# How do substitutions change a nanobody's fit to a DUF3892 protein?

A tryptophan on one strand of the target, a bacterial DUF3892 domain-containing protein, offers a binder both a broad ring to lean against and an NH group for hydrogen bonding. A second tryptophan, a helix and several loops lie nearby.

Target sequence: MADVQVTCINKRDRNSTHEGITHLGNPNSANGGWKWTRAQVIASIEAKDNTFYTMVNGNRGNIGVVDGPNGKYVRTYADGKWNDNLLALPECS

Starting nanobody: QVQLVESGGGLVQAGGSLRLSCAASGFRRPSGLRYWYRQAPGKEREWVAAIVLSTGSAEYADSVKGRFTISRDNAKNTVYLQMNSLKPEDTAVYYCYVLYGNQYWGQGTQVTVSA

Modelled complex:
Amino acid sequence: MADVQVTCINKRDRNSTHEGITHLGNPNSANGGWKWTRAQVIASIEAKDNTFYTMVNGNRGNIGVVDGPNGKYVRTYADGKWNDNLLALPECS
Amino acid sequence: QVQLVESGGGLVQAGGSLRLSCAASGFRRPSGLRYWYRQAPGKEREWVAAIVLSTGSAEYADSVKGRFTISRDNAKNTVYLQMNSLKPEDTAVYYCYVLYGNQYWGQGTQVTVSA
């Protein structure tokens, strides 16, 4: 299982919570920029290809899959607790 | 070292068929996800299809649904893209792709569909 940094997101609209995250990406990845739909990220996590993480103000957040009432979405967690670090990331281009 | 090698591209008339192959090496076992992307001249690369190697579960871009089929042969560590009912709009370089820590792209195989 490999470890992948996420540095940007897209949301349905600017007021969306985690359920509204539509894309995750990294424009400055070593082998070139990438942007995936959340479904692609979820599939990668569930297939155990990759773990995904954020670095916000020097703090690592792990990206996990949440099975919500309106379908699966992603959220960061650290120290066993969910947090909002994904929402702190800039928009992907 | 991970390597992806595409083959099977060529020139075909509209309405025709081609089968692309992507041979992978540098993985211990075929697991996870494999993707096909394509890039037409002057356009960005676009996703075409994906397959989960363990289950064979497949997804497709709307523009190719019902015409393209992704499959795999795990014994050969190879994925395939069967392309039927080809259109001139399918003309592109087709790339095999995986994200496994880093991005890995094959060299690409040219598909040209003439009217």

All structures here are computer models, and every effect on binding is predicted from them rather than measured. Numbering runs sequentially along each chain, not by an antibody scheme.

Initially, binder Tyr35, Tyr97 and Leu99 surround that tryptophan, target Trp36. The binder's CDR1 loop meets the helix, while CDR3 runs along the strands and loops. Each step is compared with the reference, the best design so far.

## 1. Isoleucine in place of Leu99

What does isoleucine in place of binder Leu99 do to binding? It greatly weakens predicted binding. Leucine rests against target Trp36 and Phe52, with a backbone hydrogen bond to Asn50, whereas the variant cannot be placed reliably. Isoleucine branches closer to the backbone, which may make it an awkward fit.

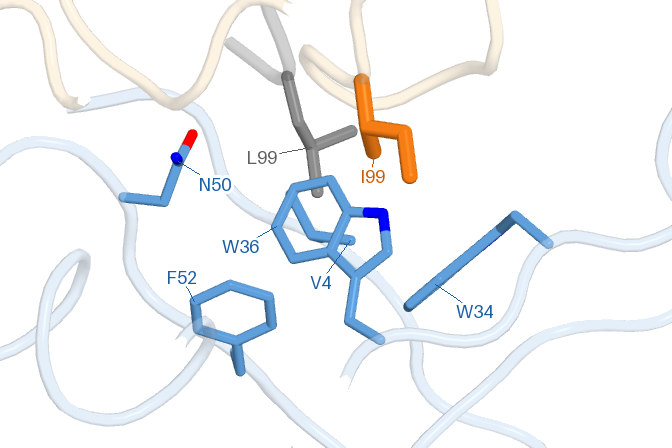
Isoleucine (orange) in place of binder Leu99 (gray), with target Val4, Trp34, Trp36, Asn50 and Phe52 (blue). Each close-up shows one of several predicted models, with close polar atoms joined by dashes; the discussion ignores those that don't recur across predictions.

## 2. Methionine in place of Tyr100

Does methionine in place of binder Tyr100 help or hurt? It hurts, by prediction. This CDR3 position trades contact with target Ala2 for Asp49. Binder Arg29 gains hydrogen bonds to the backbone of target Lys48 and Asp49, and binder Gly32 also bonds to Asp49, but these apparently cannot offset losing the ring.

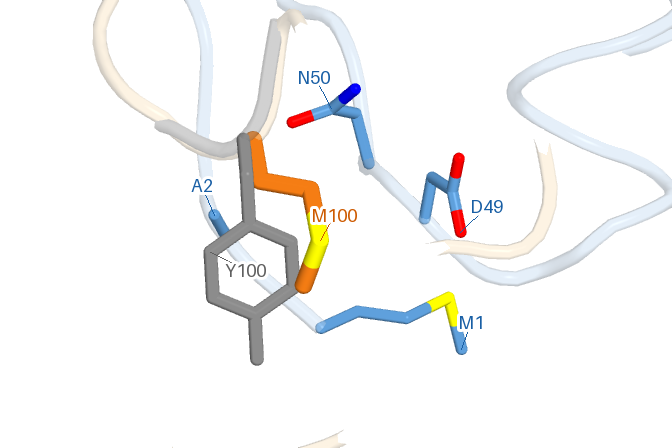
Methionine in place of binder Tyr100, with target Met1, Ala2, Asp49 and Asn50.

## 3. Tryptophan in place of Tyr97

Is there any binding penalty from tryptophan in place of binder Tyr97? Yes, a large predicted one. Tyrosine, in CDR3, both touches and hydrogen-bonds to target Trp36. The variant has no dependable model, though its bulkier ring, lacking the hydroxyl, plausibly disrupts that pairing.

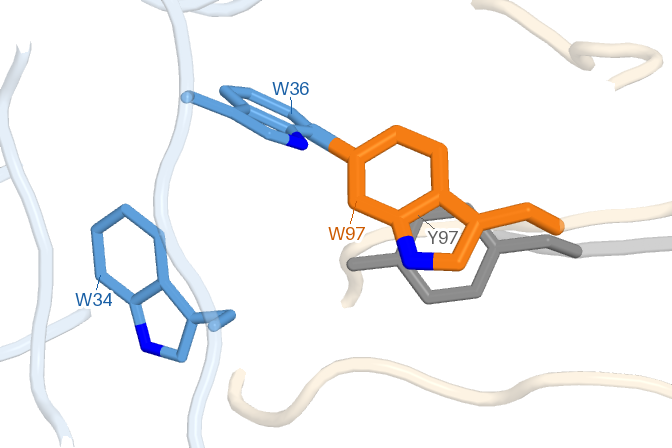
Tryptophan in place of binder Tyr97, with target Trp34 and Trp36.

## 4. Tyrosine in place of Leu99

Does binding go up, go down or stay flat with tyrosine in place of binder Leu99? Predicted binding goes sharply down. Leucine offers target Trp36 and Phe52 a wholly nonpolar surface. Where tyrosine would sit is uncertain, but its hydroxyl may be unwelcome there.

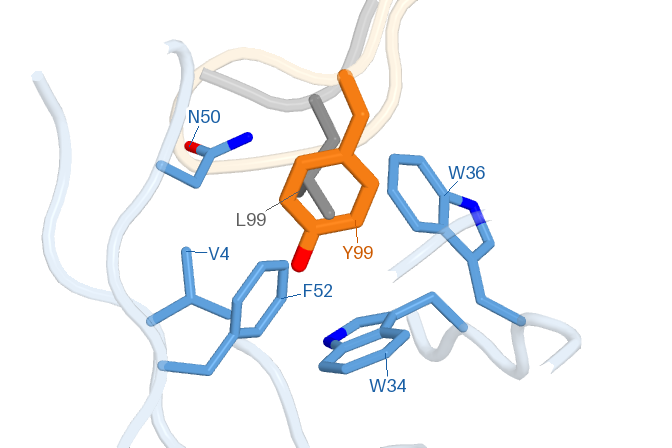
Tyrosine in place of binder Leu99, with target Val4, Trp34, Trp36 and Phe52.

## 5. Leucine in place of Gln103

Is it true that leucine in place of binder Gln103 makes a weaker binder? True, it is predicted to be far weaker. This CDR3 glutamine lies against target Trp34 and hydrogen-bonds to the backbone of target Gly32 and Gly33, while its own backbone bonds to Asn31. No clear arrangement emerges for leucine, whose inability to form side-chain hydrogen bonds is a likely cause.

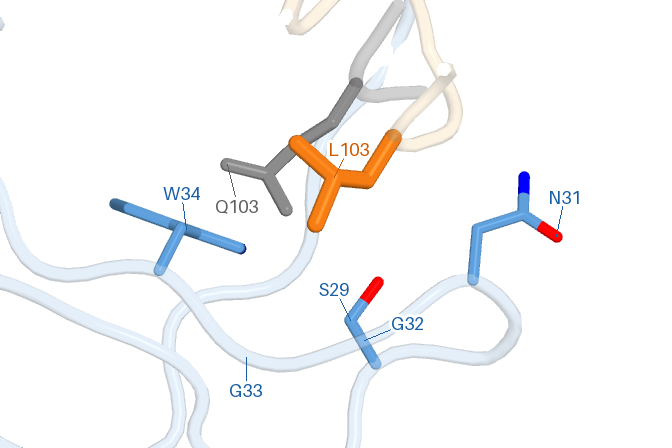
Leucine in place of binder Gln103, with target Asn31, Gly32, Gly33 and Trp34.

## 6. Threonine in place of Tyr35

With threonine in place of its Tyr35, does the binder hold on as well as before? No, it is expected to hold on less well. The CDR1 tyrosine spans target Trp36 and Gln40. Threonine is probably too short to do so, although its contacts remain unresolved.

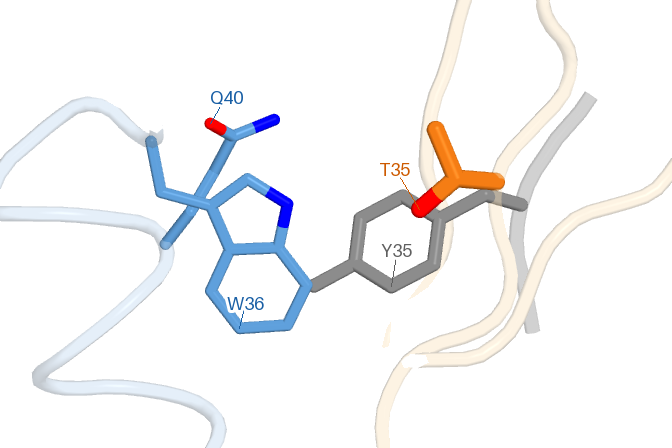
Threonine in place of binder Tyr35, with target Trp36 and Gln40.

## 7. Asparagine in place of Tyr97

What does asparagine in place of binder Tyr97 do to binding? Computed binding becomes much weaker. The variant has no trustworthy placement. Asparagine can form hydrogen bonds, but presumably lacks the reach and ring surface that tyrosine brings to target Trp36.

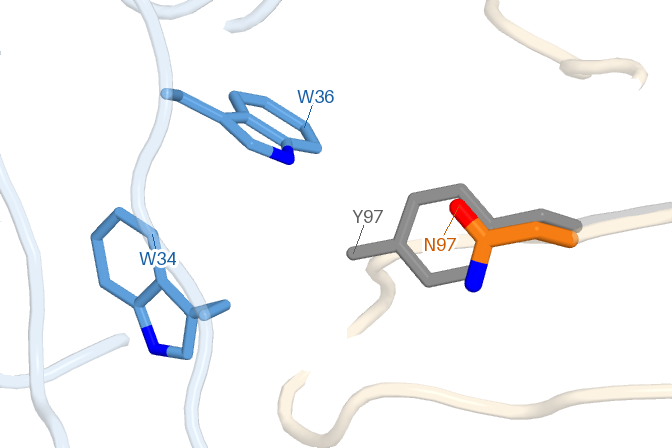
Asparagine in place of binder Tyr97, with target Trp34 and Trp36.

## 8. Valine in place of Tyr97

Does valine in place of binder Tyr97 help or hurt? It hurts predicted binding, though less than tryptophan or asparagine. Valine cannot reproduce tyrosine's hydrogen bond to target Trp36. It might preserve some nonpolar contact, but the model is too uncertain to show this.

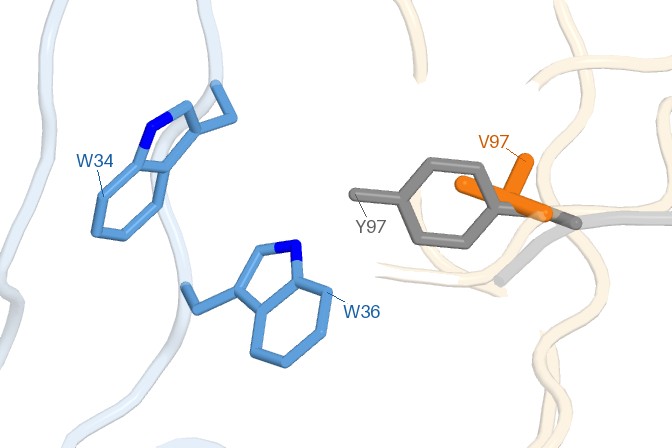
Valine in place of binder Tyr97, with target Trp34 and Trp36.

## 9. Glycine in place of Tyr35

Does glycine in place of binder Tyr35 carry a binding penalty? Yes, a heavy one is predicted. The ring that meets target Trp36 and Gln40 disappears, and the complex takes no convincing shape. Together with threonine, this suggests the position needs bulk.

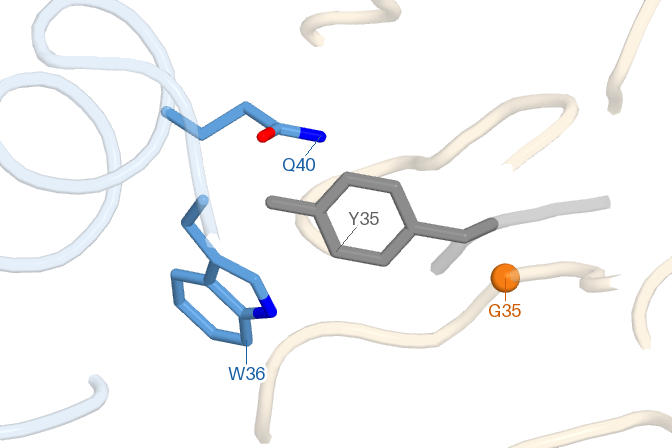
Glycine in place of binder Tyr35, with target Trp36 and Gln40.

## 10. Asparagine in place of Leu99

Up, down or flat: where does asparagine in place of binder Leu99 send binding? Far down, in the prediction. Its contacts cannot be assigned reliably. Asparagine is roughly leucine's size, so the likely trouble is a polar amide beside target Trp36 and Phe52.

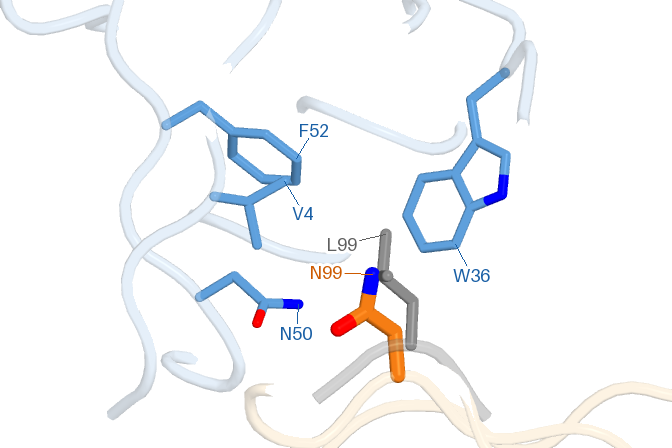
Asparagine in place of binder Leu99, overlaid on the reference pose, with target Val4, Trp36, Asn50 and Phe52.

## 11. Phenylalanine in place of Tyr100

Is it true that phenylalanine in place of binder Tyr100 weakens binding? False, predicted binding barely shifts. Contact moves from target Ala2 to Asp49, which also gains a hydrogen bond from the backbone of binder Gly32. Methionine makes a similar move and fares worse, so the ring seems to matter more than the hydroxyl. The starting design remains the reference.

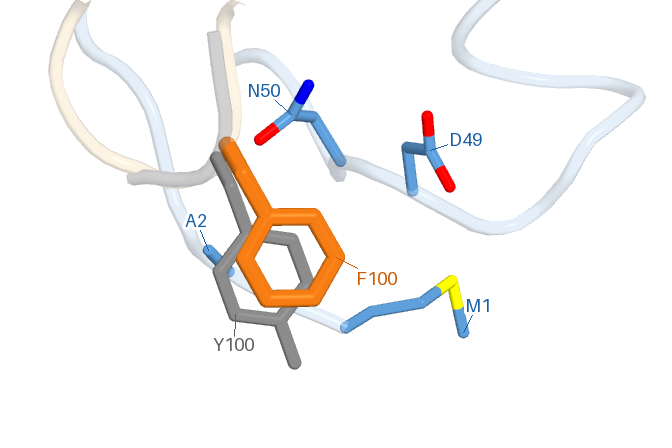
Phenylalanine in place of binder Tyr100, with target Met1, Ala2, Asp49 and Asn50.

## 12. Phenylalanine in place of Leu99

With phenylalanine in place of its Leu99, does the binder hold on as well as before? Yes, and it is predicted to hold on better. The ring gives up target Phe52 but reaches Val4 and Trp34, keeping Trp36 and the backbone bond to Asn50. Binder Gly32 gains a backbone hydrogen bond to target Asp49, and binder Tyr100 bonds to the backbone of target Met1. A flat, nonpolar ring probably fills this hydrophobic patch more completely. The variant becomes the reference.

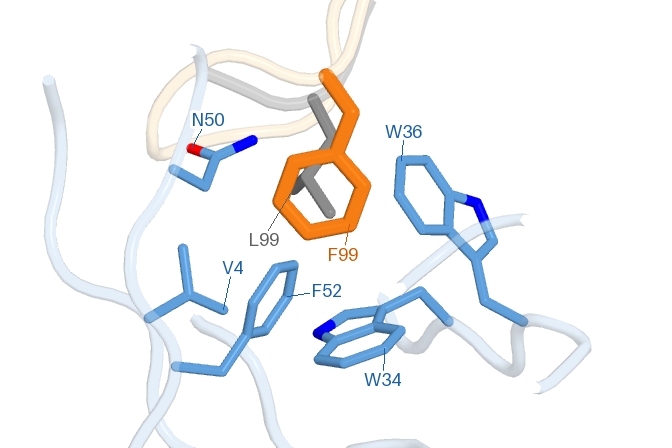
Phenylalanine in place of binder Leu99, with target Val4, Trp34, Trp36 and Phe52.

## 13. Alanine in place of Gly32

What does alanine in place of binder Gly32 do to binding? It strengthens modelled binding. This CDR1 position keeps its backbone bond to target Asp49 and now touches Ala47 on the helix. Binder Gln103 also regains its initial backbone bond to target Asn31. The added methyl may fill a small gap and steady the loop. Ala32 joins Phe99 in the reference.

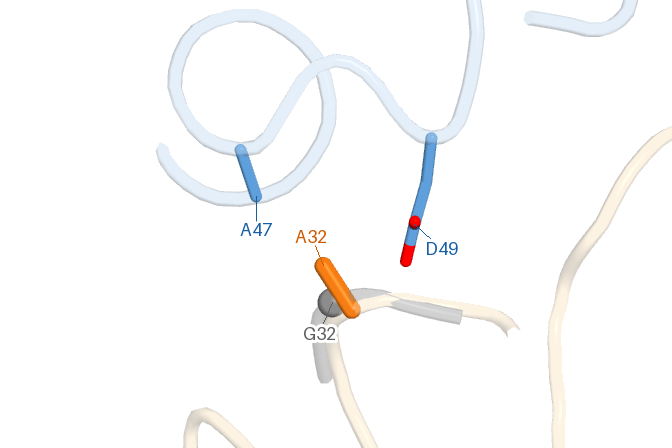
Alanine in place of binder Gly32, with target Ala47 and Asp49.

## 14. Methionine in place of Phe99

Does methionine in place of binder Phe99 help or hurt? It is predicted to hurt. Methionine retains target Trp34, Trp36 and the backbone bond to Asn50, but loses Val4. A slender, flexible chain seems to cover the patch less well than phenylalanine.

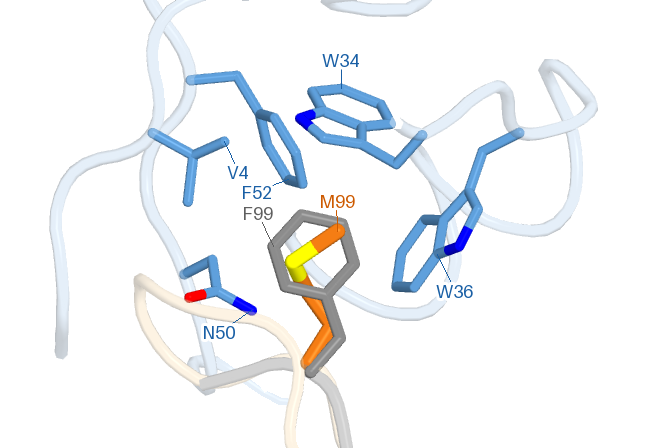
Methionine in place of binder Phe99, with target Val4, Trp34, Trp36 and Phe52.

## 15. Tyrosine in place of Phe99

Any binding penalty from tyrosine in place of binder Phe99? Yes, the computed penalty is severe. Only a hydroxyl is added, yet the variant finds no reliable position. The space among target Val4, Trp34 and Trp36 may offer that group neither room nor a bonding partner.

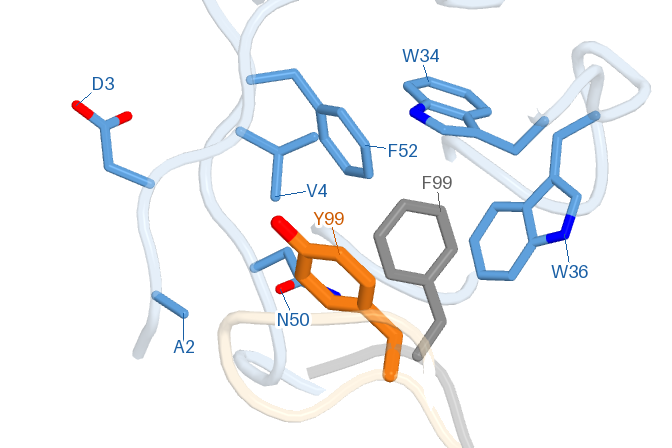
Tyrosine in place of binder Phe99, overlaid on the reference pose, with target Val4, Trp34, Trp36 and Phe52.

## 16. Glycine in place of Phe99

Is binding up, down or flat with glycine in place of binder Phe99? It is predicted to be steeply down. No side chain remains to meet target Val4, Trp34 and Trp36, and the binder's placement is uncertain. Glycine probably leaves a cavity and may loosen CDR3.

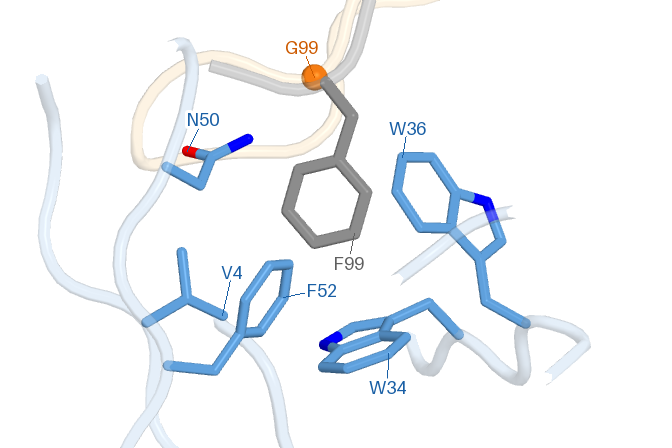
Glycine in place of binder Phe99, with target Val4, Trp34, Trp36 and Phe52.

## 17. Asparagine in place of Tyr100

Is it true that asparagine in place of binder Tyr100 makes a weaker binder? True, according to the prediction. Tyrosine contacts target Met1, Ala2 and Asp49 and bonds to the Met1 backbone, whereas asparagine only grazes Asp49 and Asn50. Binder Leu33 also loses target Ala43. A new contact from binder Arg29 to target Met1 and a hydrogen bond from binder Tyr37 to target Trp36 apparently do not compensate.

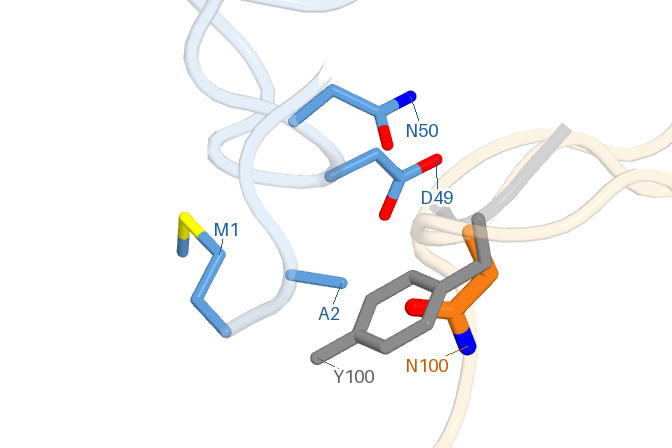
Asparagine in place of binder Tyr100, with target Met1, Ala2, Asp49 and Asn50.

## What does this target want from a binder?

The best design carries Ala32 and Phe99. It is predicted to bind far better than the start, with moderate confidence in its modelled interface.

Final nanobody: QVQLVESGGGLVQAGGSLRLSCAASGFRRPSALRYWYRQAPGKEREWVAAIVLSTGSAEYADSVKGRFTISRDNAKNTVYLQMNSLKPEDTAVYYCYVFYGNQYWGQGTQVTVSA

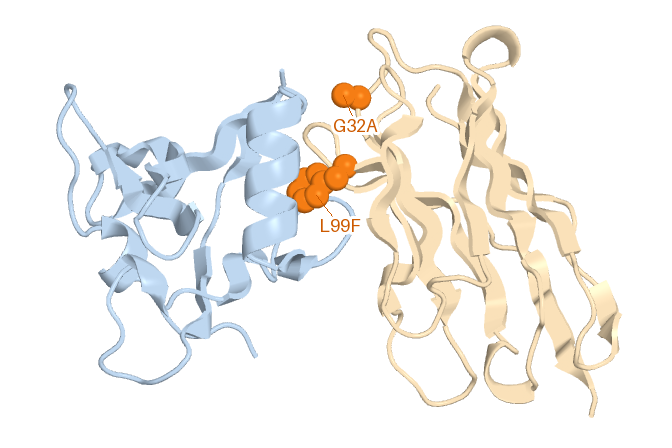
The final complex, with the target pale blue, the binder pale orange and its Ala32 and Phe99 side chains as orange spheres.

The predictions favor aromatic rings around target Trp36: binder Tyr35 for bulk, Tyr97 for packing and a hydrogen bond, and Phe99 for nonpolar contact extending to target Val4 and Trp34. At the edges, they favor tyrosine or phenylalanine at binder position 100, glutamine at 103 to bond with the target's loop backbone, and alanine at 32, beside Leu33, against the helix.

They disfavor shrinking binder Tyr35, exchanging Tyr97 for smaller residues or tryptophan, removing the ring at 100, and putting leucine at 103. Binder position 99 appears to need both the shape and the chemistry of phenylalanine: leucine and methionine fall short, while isoleucine, glycine, asparagine and even the closely related tyrosine carry large predicted penalties.